# Reading an interface: a minibinder against an NYN domain

Target, an NYN domain-containing protein from Actinomycetes: MVSREAVALPLKKRVLRGRRLIVVDIENLVGGAGITQAQAAAAHRCVTSAVAMRPGEQVIIGTSHVGLLSSGIGWRGPRMVVRSGKDGADLALLEVLKDEHIEERFDEVVIVSGDGIFTDAVLVLREAGVFVTVVSRNDACSKRLRLAADQTVLVDMNVGEFGGVA

Starting binder, 63 residues: MKKEELLYLIANELGLGQAFKSILTEEERKEILEMARKYILENYKEYSEDEIDEALEEFAKQN

The two are predicted to dock like this:
């Protein structure tokens, strides 16, 4: 009797691919503010593979004004939020996570960044019932951030590496 | 018609419509628009400099 009810929903839609938001600090992922179109395209492929991104999932890219055009051309489709200056793109993405009712609109959030500045936002989202995945370069993921997330996917982000695996 | 095509390219294909909802200084806006101008000139030979300049000015007015 109890076994049938307990098996039906062990996780409240977290496993069932609920609505997922993917936020990308693209300059953090590629390792610099002066990104090229090729680097943005590589980031697109990298993130798509890392989280098995489905068509139509919502993506928001944060960048400085310097990287905006190359990002939009190399990775077409996502909403762009732009902020320059110290931690600018991070702060723009954090404002989205804080102010746009993400916990009411999405069951999962992917944060593509290794920057520890996202740690508190991750904890708030998780407390609200959102499943949080962090995607980060292997060599640049904050320990605090990794400990805060539900899961972490480490990637080896190198434009030449994706094209030069041979 | 060309103007509408260029406005769509600027706002949607290049992502500037959503980006300009961000808080940007006047210098940053100018730099982005100049980068877009150069990109369109180099990659879209069907548009004249005057057509591109007109579209960018209209985009800036609307955003």
């Amino acid at each position: 009797m109890v076994s049938r009810e307990a098996v039906a929903l062990p996780l409240k839609k977290r496993v069932l691919r609920g609505r997922r938001l993917i936020v990308v600090d693209i300059e953090n992922l590629v390792g610099g503010a002066g990104i090229t179109q090729a680097q943005a395209a590589a980031a697109h492929r990298c993130v798509t593979s890392a989280v098995a991104m489905r068509p139509g999932e919502q993506v928001i890219i944060g960048t400085s004004h310097v990287g905006l055009l190359s990002s939009g051309i190399g990775w077409r489709g996502p909403r762009m939020v732009v902020r320059s200056g110290k931690d600018g793109a991070d702060l723009a993405l954090l404002e989205v996570l804080k102010d746009e009712h993400i916990e009411e609109r999405f069951d999962e959030v992917v944060i593509v960044s290794g920057d520890g500045i996202f740690t508190d936002a991750v904890l708030v989202l998780r407390e609200a019932g959102v499943f949080v995945t962090v995607v980060s370069r292997n060599d640049a993921c904050s320990k605090r951030l990794r400990l805060a997330a539900d899961q972490t996917v480490l990637v080896d982000m190198n434009v030449g590496e994706f094209g030069g695996v041979a | 018609m060309k103007k509408e095509e260029l406005l769509y390219l600027i706002a949607n294909e290049l992502g500037l419509g959503q980006a300009f909802k961000s808080i940007l200084t006047e210098e940053e806006r100018k730099e982005i628009l100049e980068m877009a101008r150069k990109y369109i000139l180099e990659n879209y030979k069907e548009y004249s400099e005057d057509e591109i300049d007109e579209a960018l000015e209209e985009f800036a007015k609307q955003n």

The site on the target had a helical face, with H65, V66, L68, L69, G72 and I73, beside a strand running from R79 to V82. The target's Q37 and R76 lay nearby.

All structures and outcomes here came from computational prediction, not from an assay. Each variant applied one or more swaps to the baseline, the best binder up to that point.

## 1. E13→Y + L16→M + E28→A

Binder E13 formed a salt bridge with target R76, L16 grazed target L68 and L69, and E28 lay against target H65. Relative to the baseline, these swaps were predicted to strongly disfavor complex formation. No reliable binding arrangement emerged. The lost charge pair was one plausible cause.

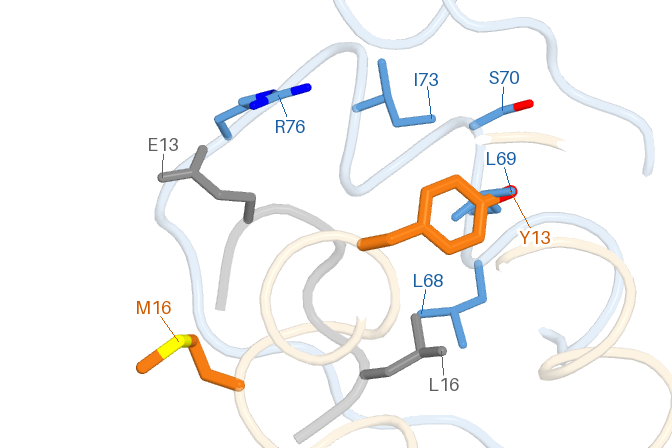
L16→M and E13→Y overlaid on the baseline pose near L68, L69 and R76, with old side chains gray, new ones orange and target residues blue. Throughout, dashed lines are the polar contacts of just the one model drawn; the text follows the consensus of the predictions, so the two can differ.

## 2. L16→M

Binder L16, in helix 2, only brushed target L68 and L69. Once methionine was introduced, the predicted interaction persisted about unaltered, and the baseline stayed. M16 rested on target L69, and binder A19 gained a backbone hydrogen bond with target M80. This tolerance pointed to the other swaps as variant 1's likelier problem.

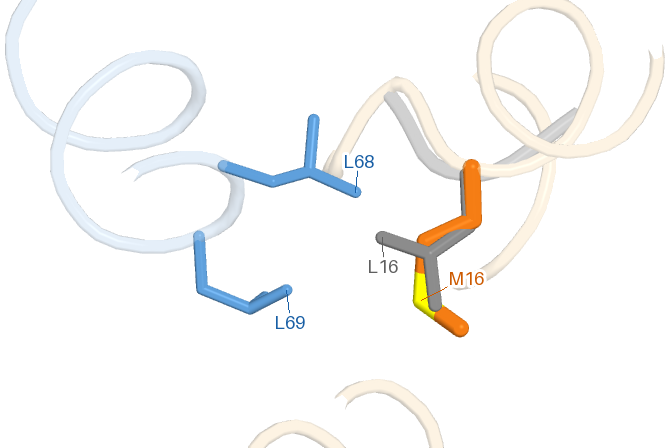
L16→M beside target L68 and L69.

## 3. E13→K + L14→A + E31→Q

Binder E13 paired with target R76, L14 covered target L69 and I73, and E31 hydrogen-bonded to target H65. The model said these swaps greatly weakened the interface, and it could not place the binder confidently. Lysine might have repelled the arginine, and alanine offered little hydrophobic cover.

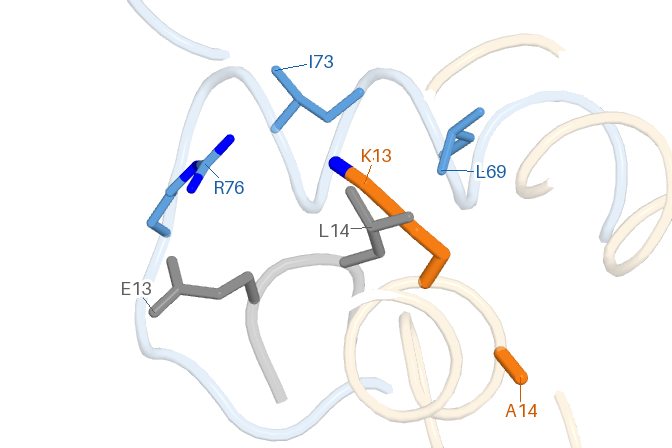
E13→K and L14→A overlaid on the baseline pose near target L69, I73 and R76.

## 4. S22→D + E28→I + Y39→R

Binder S22 hydrogen-bonded to the backbone of target V82, E28 touched target H65, and Y39 leaned on target L69 and I73. Against the baseline, this trio seemed in prediction to disfavor the complex heavily. The pose was uncertain, perhaps because charges had arrived beside nonpolar side chains.

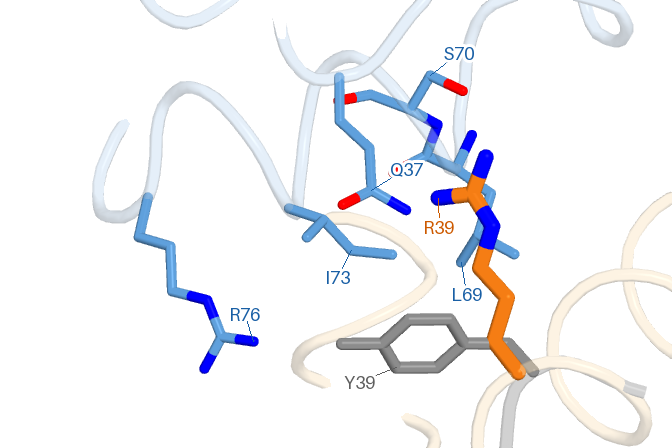
Y39→R overlaid on the baseline pose near target Q37, L69 and I73.

## 5. N12→E + L14→F + I23→Y

Binder N12 had no lasting target contact, L14 sat on target L69 and I73, and I23 skimmed target V82. With these swaps in, the predicted interaction strengthened, and this became the baseline.

F14 covered the same hydrophobic pair, while E12 and Y23 remained peripheral. Binder L16 settled onto target L68, and Q18 left target R79. The larger ring may have filled the surface better, though no swap was isolated here.

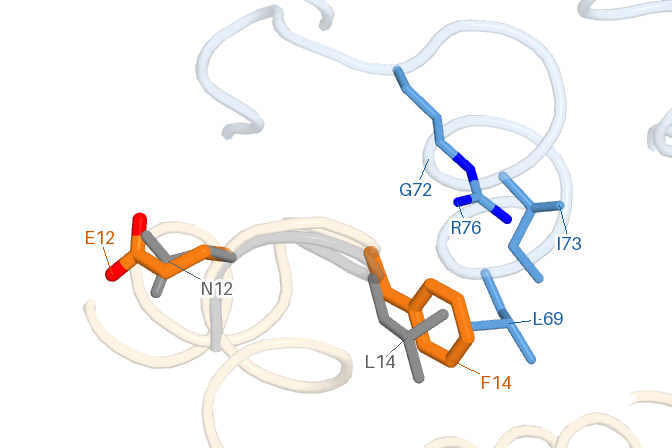
L14→F and N12→E near target L69, G72, I73 and R76.

## 6. Y39→W

Binder Y39, in helix 3, now rested against target Q37 and I73. The model said tryptophan weakened the interface. W39 lay on target L69 and I73, and binder S22 reached target V81. Tyrosine's smaller ring and hydroxyl may have better suited the polar edge at target Q37.

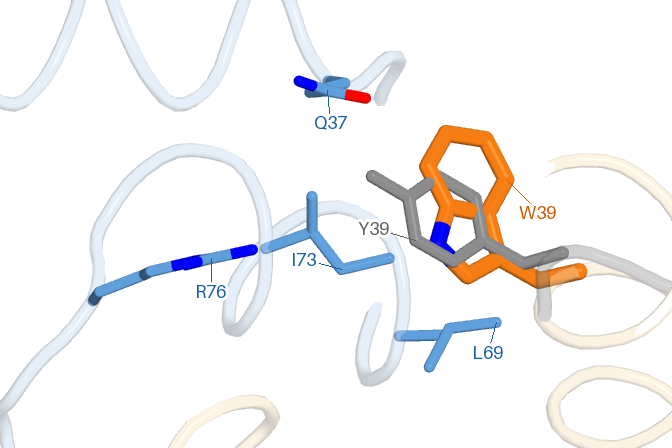
Y39→W near target Q37, L69 and I73.

## 7. F14→L + G15→T + E31→F

Binder F14 covered target L69 and I73, G15 grazed target M80, and E31 hydrogen-bonded to target H65. Relative to the baseline, the combination was predicted to disfavor binding sharply.

L14 kept the same partners, T15 met target G72, and F31 lay on target H65 and V66 without the hydrogen bond. Binder L16 lost target L68. New packing apparently did not make up for what was removed.

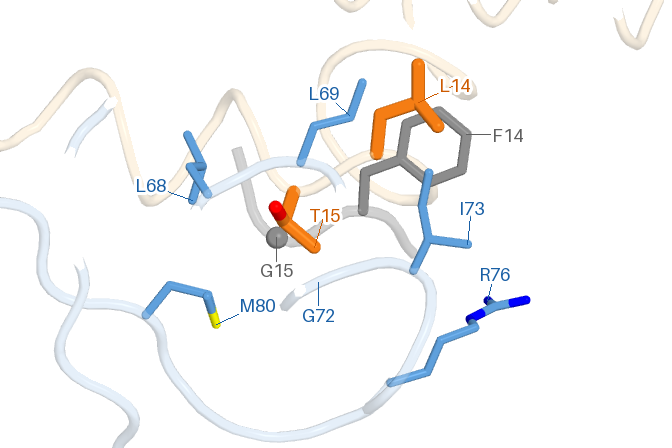
F14→L and G15→T near target L69, G72, I73 and M80.

## 8. A19→L

Binder A19, in helix 2, nestled against target L68. Once leucine was introduced, the predicted interaction weakened greatly. L19 hardly reached that residue, while binder Y23 gained contacts with target V82, R83 and E95. The larger side chain probably did not fit and shifted its neighbors.

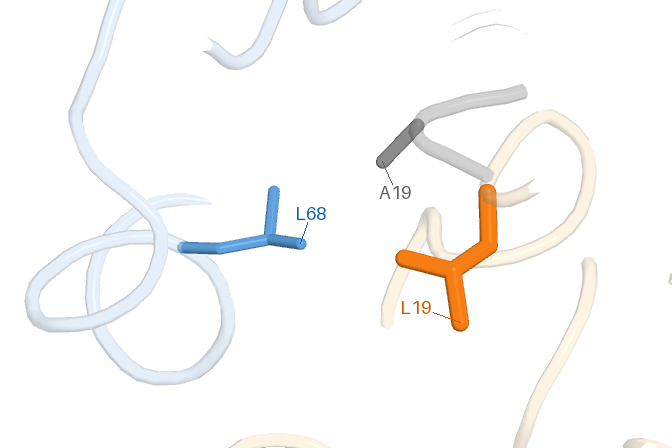
A19→L beside target L68, with the old binder overlaid on the new pose.

## 9. Y23→N

Binder Y23, in a loop, only skimmed target V82. The model said asparagine left the interface about as strong, and the baseline stayed. N23 made no persistent contact, suggesting that the tyrosine ring contributed little.

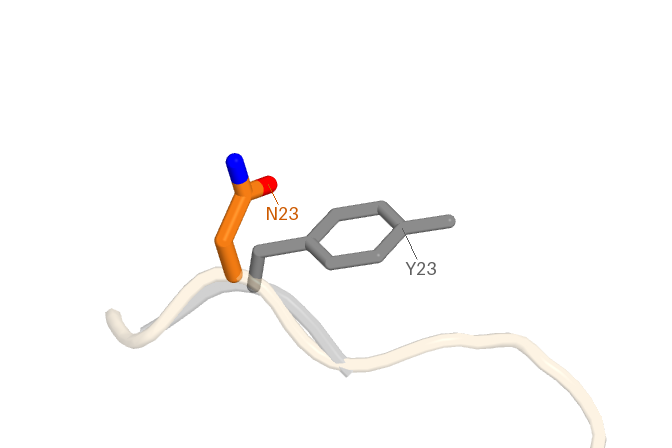
Y23→N, with no target residue close enough to draw.

## 10. A19→G

Binder A19 pressed its methyl group against target L68. Relative to the baseline, glycine was predicted to favor complex formation, and it was carried forward.

G19 lightly touched target L68, M80 and V82. Binder L16 gained target L69, Q18 gained target M80, and M35 gained target V66. Together with variant 8, this suggested a tight spot where removing the side chain let the surrounding surfaces close.

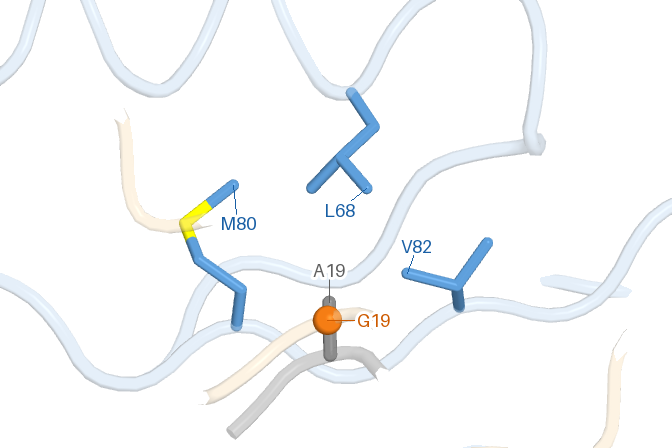
A19→G near target L68, M80 and V82.

## 11. E13→Q + Q18→F + S22→M

Binder E13 paired with target R76, Q18 lay on target M80, and S22 bonded to target V82's backbone. After these swaps, the computed interaction weakened substantially. The new side chains only grazed the target, and helix 3 lost contacts with target Q37, V66 and L69. Losing both the charge and the hydroxyl plausibly loosened the fit.

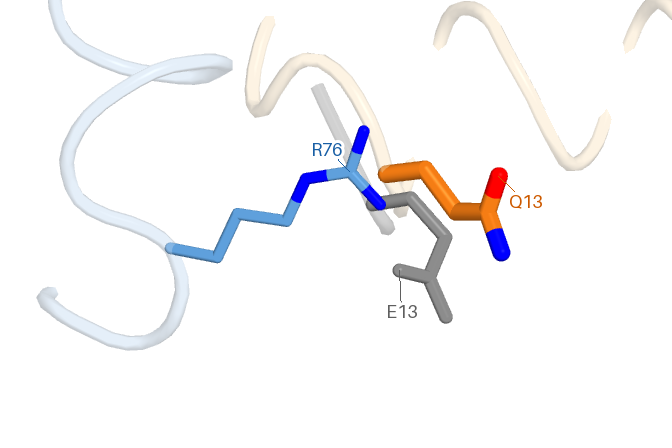
E13→Q beside target R76.

## 12. F20→M

Binder F20, in helix 2, made no consistent target contact. The model said methionine weakened the interface. M20 made none either, but binder Q18 lost target M80. Direct contacts did not explain this; the ring may have supported the binder's own fold.

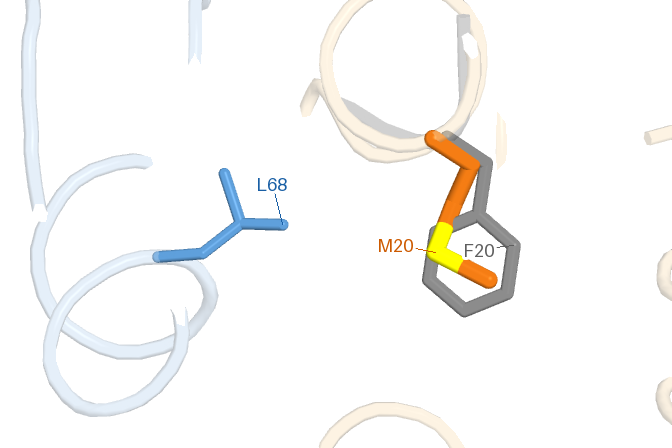
F20→M near target L68.

## 13. S22→I + E31→R + Y39→K

Binder S22, E31 and Y39 hydrogen-bonded to the target's V82 backbone, H65 and Q37, respectively. Compared with the baseline, these swaps were predicted to strongly disfavor the complex. No dependable pose was found, possibly because these polar anchors were disturbed together.

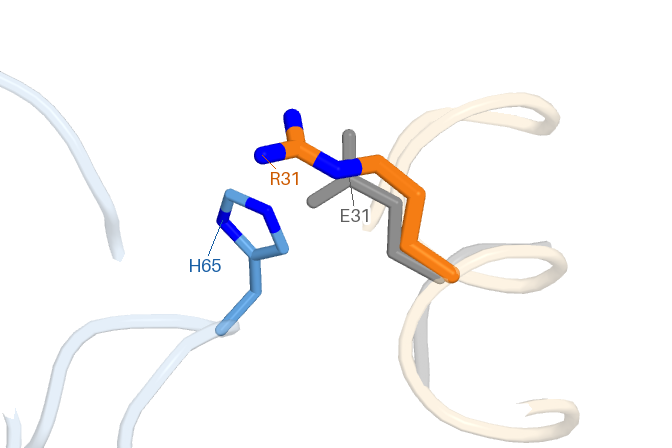
E31→R overlaid on the baseline pose beside target H65.

## 14. S22→V + E28→S + Y39→E

Binder S22 held target V82, E28 touched target H65, and Y39 spanned target Q37 and I73. Once these swaps were introduced, the predicted interaction fell away steeply, leaving the placement unresolved. Valine lacked serine's hydroxyl and glutamate lacked tyrosine's ring; either could have mattered.

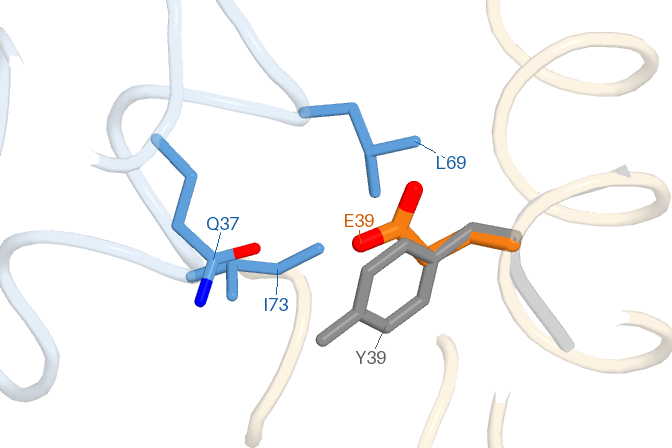
Y39→E overlaid on the baseline pose near target Q37, L69 and I73.

## 15. A36→I

Binder A36, in helix 3, sat against target L69. The model said isoleucine weakened the interface severely. I36 made no stable target contact. Binder G15 and L16 engaged target M80, but L16 lost target L69 and S22 lost its hydrogen bond. The branched side chain was probably too bulky for this close approach.

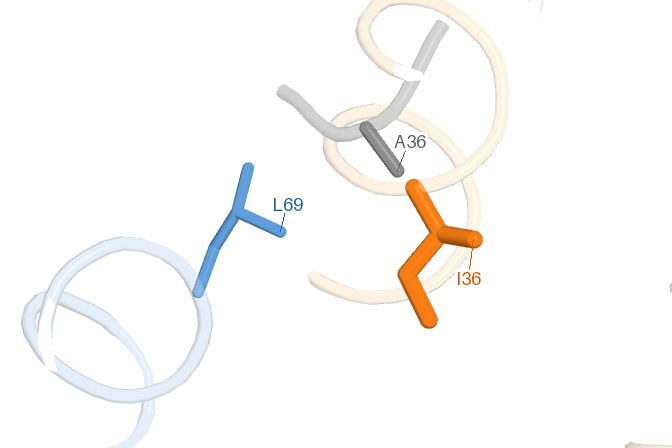
A36→I beside target L69.

## 16. F14→I

Binder F14, in helix 1, bridged target L69 and I73. Relative to the baseline, isoleucine was predicted to disfavor complex formation by a wide margin. I14 kept only target L69, which binder L16 and A36 both lost. Hydrophobicity alone seemed insufficient: the ring's reach and shape probably mattered.

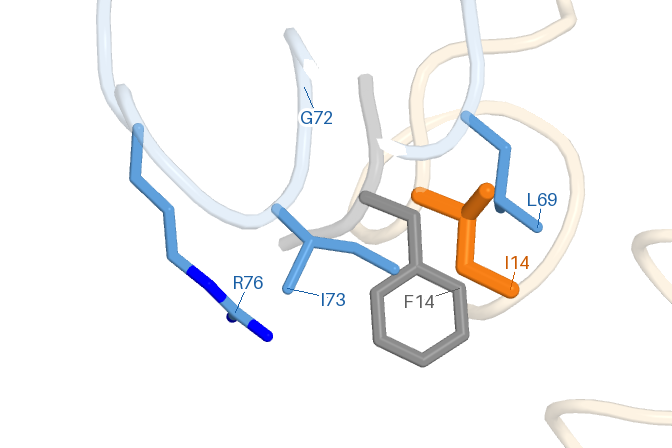
F14→I near target L69, G72 and I73.

## 17. G19→L + E28→S + E31→N

Binder G19 lay close to target L68, M80 and V82, while E28 and E31 met target H65. With these swaps, the modelled interaction weakened drastically, and no trustworthy pose remained. Crowding by leucine, as inferred in variant 8, might have been enough, though the shortened polar side chains could have contributed.

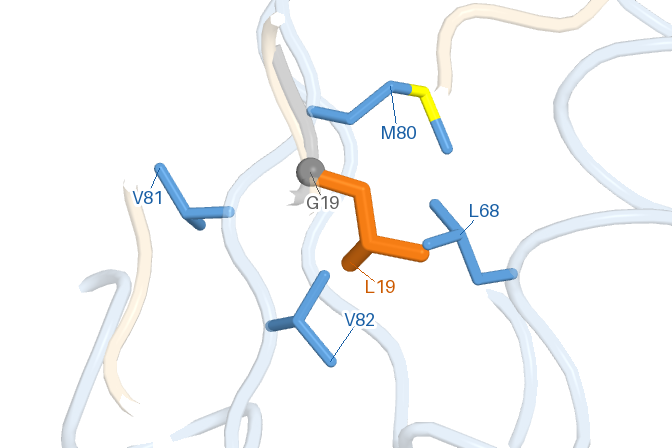
G19→L overlaid on the baseline pose near target L68, M80 and V82.

## 18. E31→Q + M35→K + A36→I

Along binder helix 3, E31, M35 and A36 met target H65, V66 and L69, respectively. The model said these swaps greatly weakened the interface, and it gave no convincing placement. A36→I had already been costly alone, and a lysine beside the target's valine may have added to the penalty.

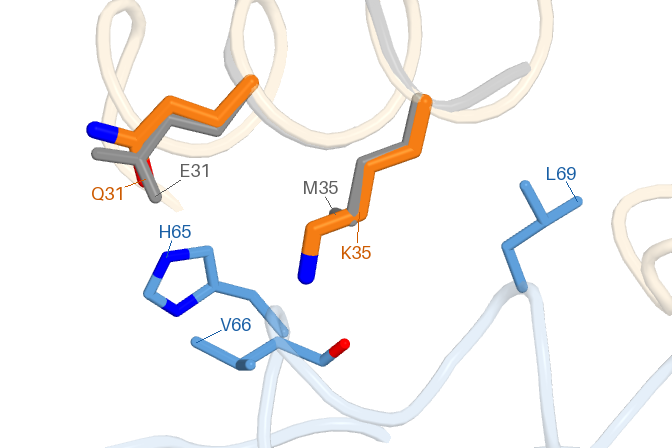
M35→K and E31→Q overlaid on the baseline pose near target H65, V66 and L69.

## 19. E13→L + L24→I + M35→E

Binder E13 paired with target R76, L24 rested on target V82, and M35 on target V66. Relative to the baseline, these swaps were predicted to disfavor binding strongly.

The binder shifted. L13 lay on target L69, I73 and R76, while F14 moved to target L68. I24 kept target V82, and E35 met target L69. Losing the salt bridge and putting a charge against a hydrophobic patch may both have hurt.

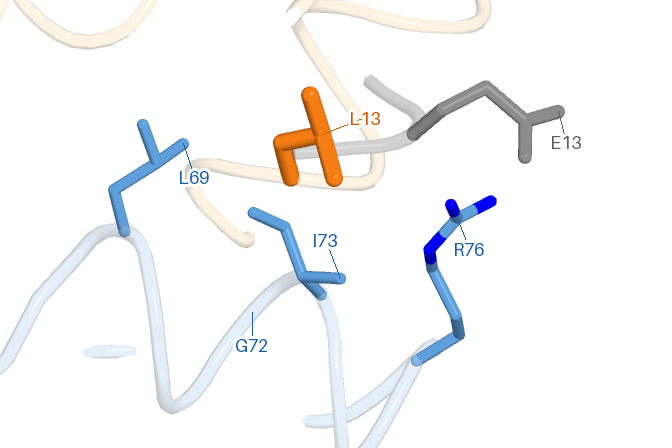
E13→L near target L69, I73 and R76.

## The resulting binder

The best design was variant 10, carrying N12→E + L14→F + A19→G + I23→Y. Its predicted interface was confident and far better than the starting one.

Final sequence: MKKEELLYLIAEEFGLGQGFKSYLTEEERKEILEMARKYILENYKEYSEDEIDEALEEFAKQN

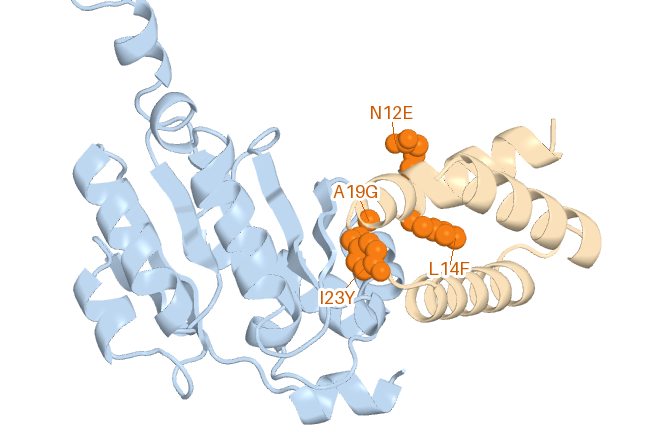
The final complex, with the target pale blue, the binder pale orange and side chains that differ from the start as orange spheres.

## What this target wanted

The predictions favored a close hydrophobic fit to the target's helical face. Binder F14 covered target L69 and I73, supported by L16, I32 and M35 over target V66, L68 and L69. Binder Q18 and L24 rested on the target's strand. Small residues suited the tight spots: glycine at binder position 19 and alanine at 36. Methionine was tolerated at 16, and asparagine at 23.

Around that core, the favored binder kept E13 for target R76, S22 for target V82's backbone, E28 and E31 for target H65, and Y39 for target Q37. Of these, only Y39 was swapped alone, so the others' individual importance remained uncertain.

The predictions argued against bulk at binder positions 19 and 36, isoleucine at 14, methionine at 20 and tryptophan at 39. More tentatively, they disfavored stripping the polar anchors or placing new charges against the hydrophobic face.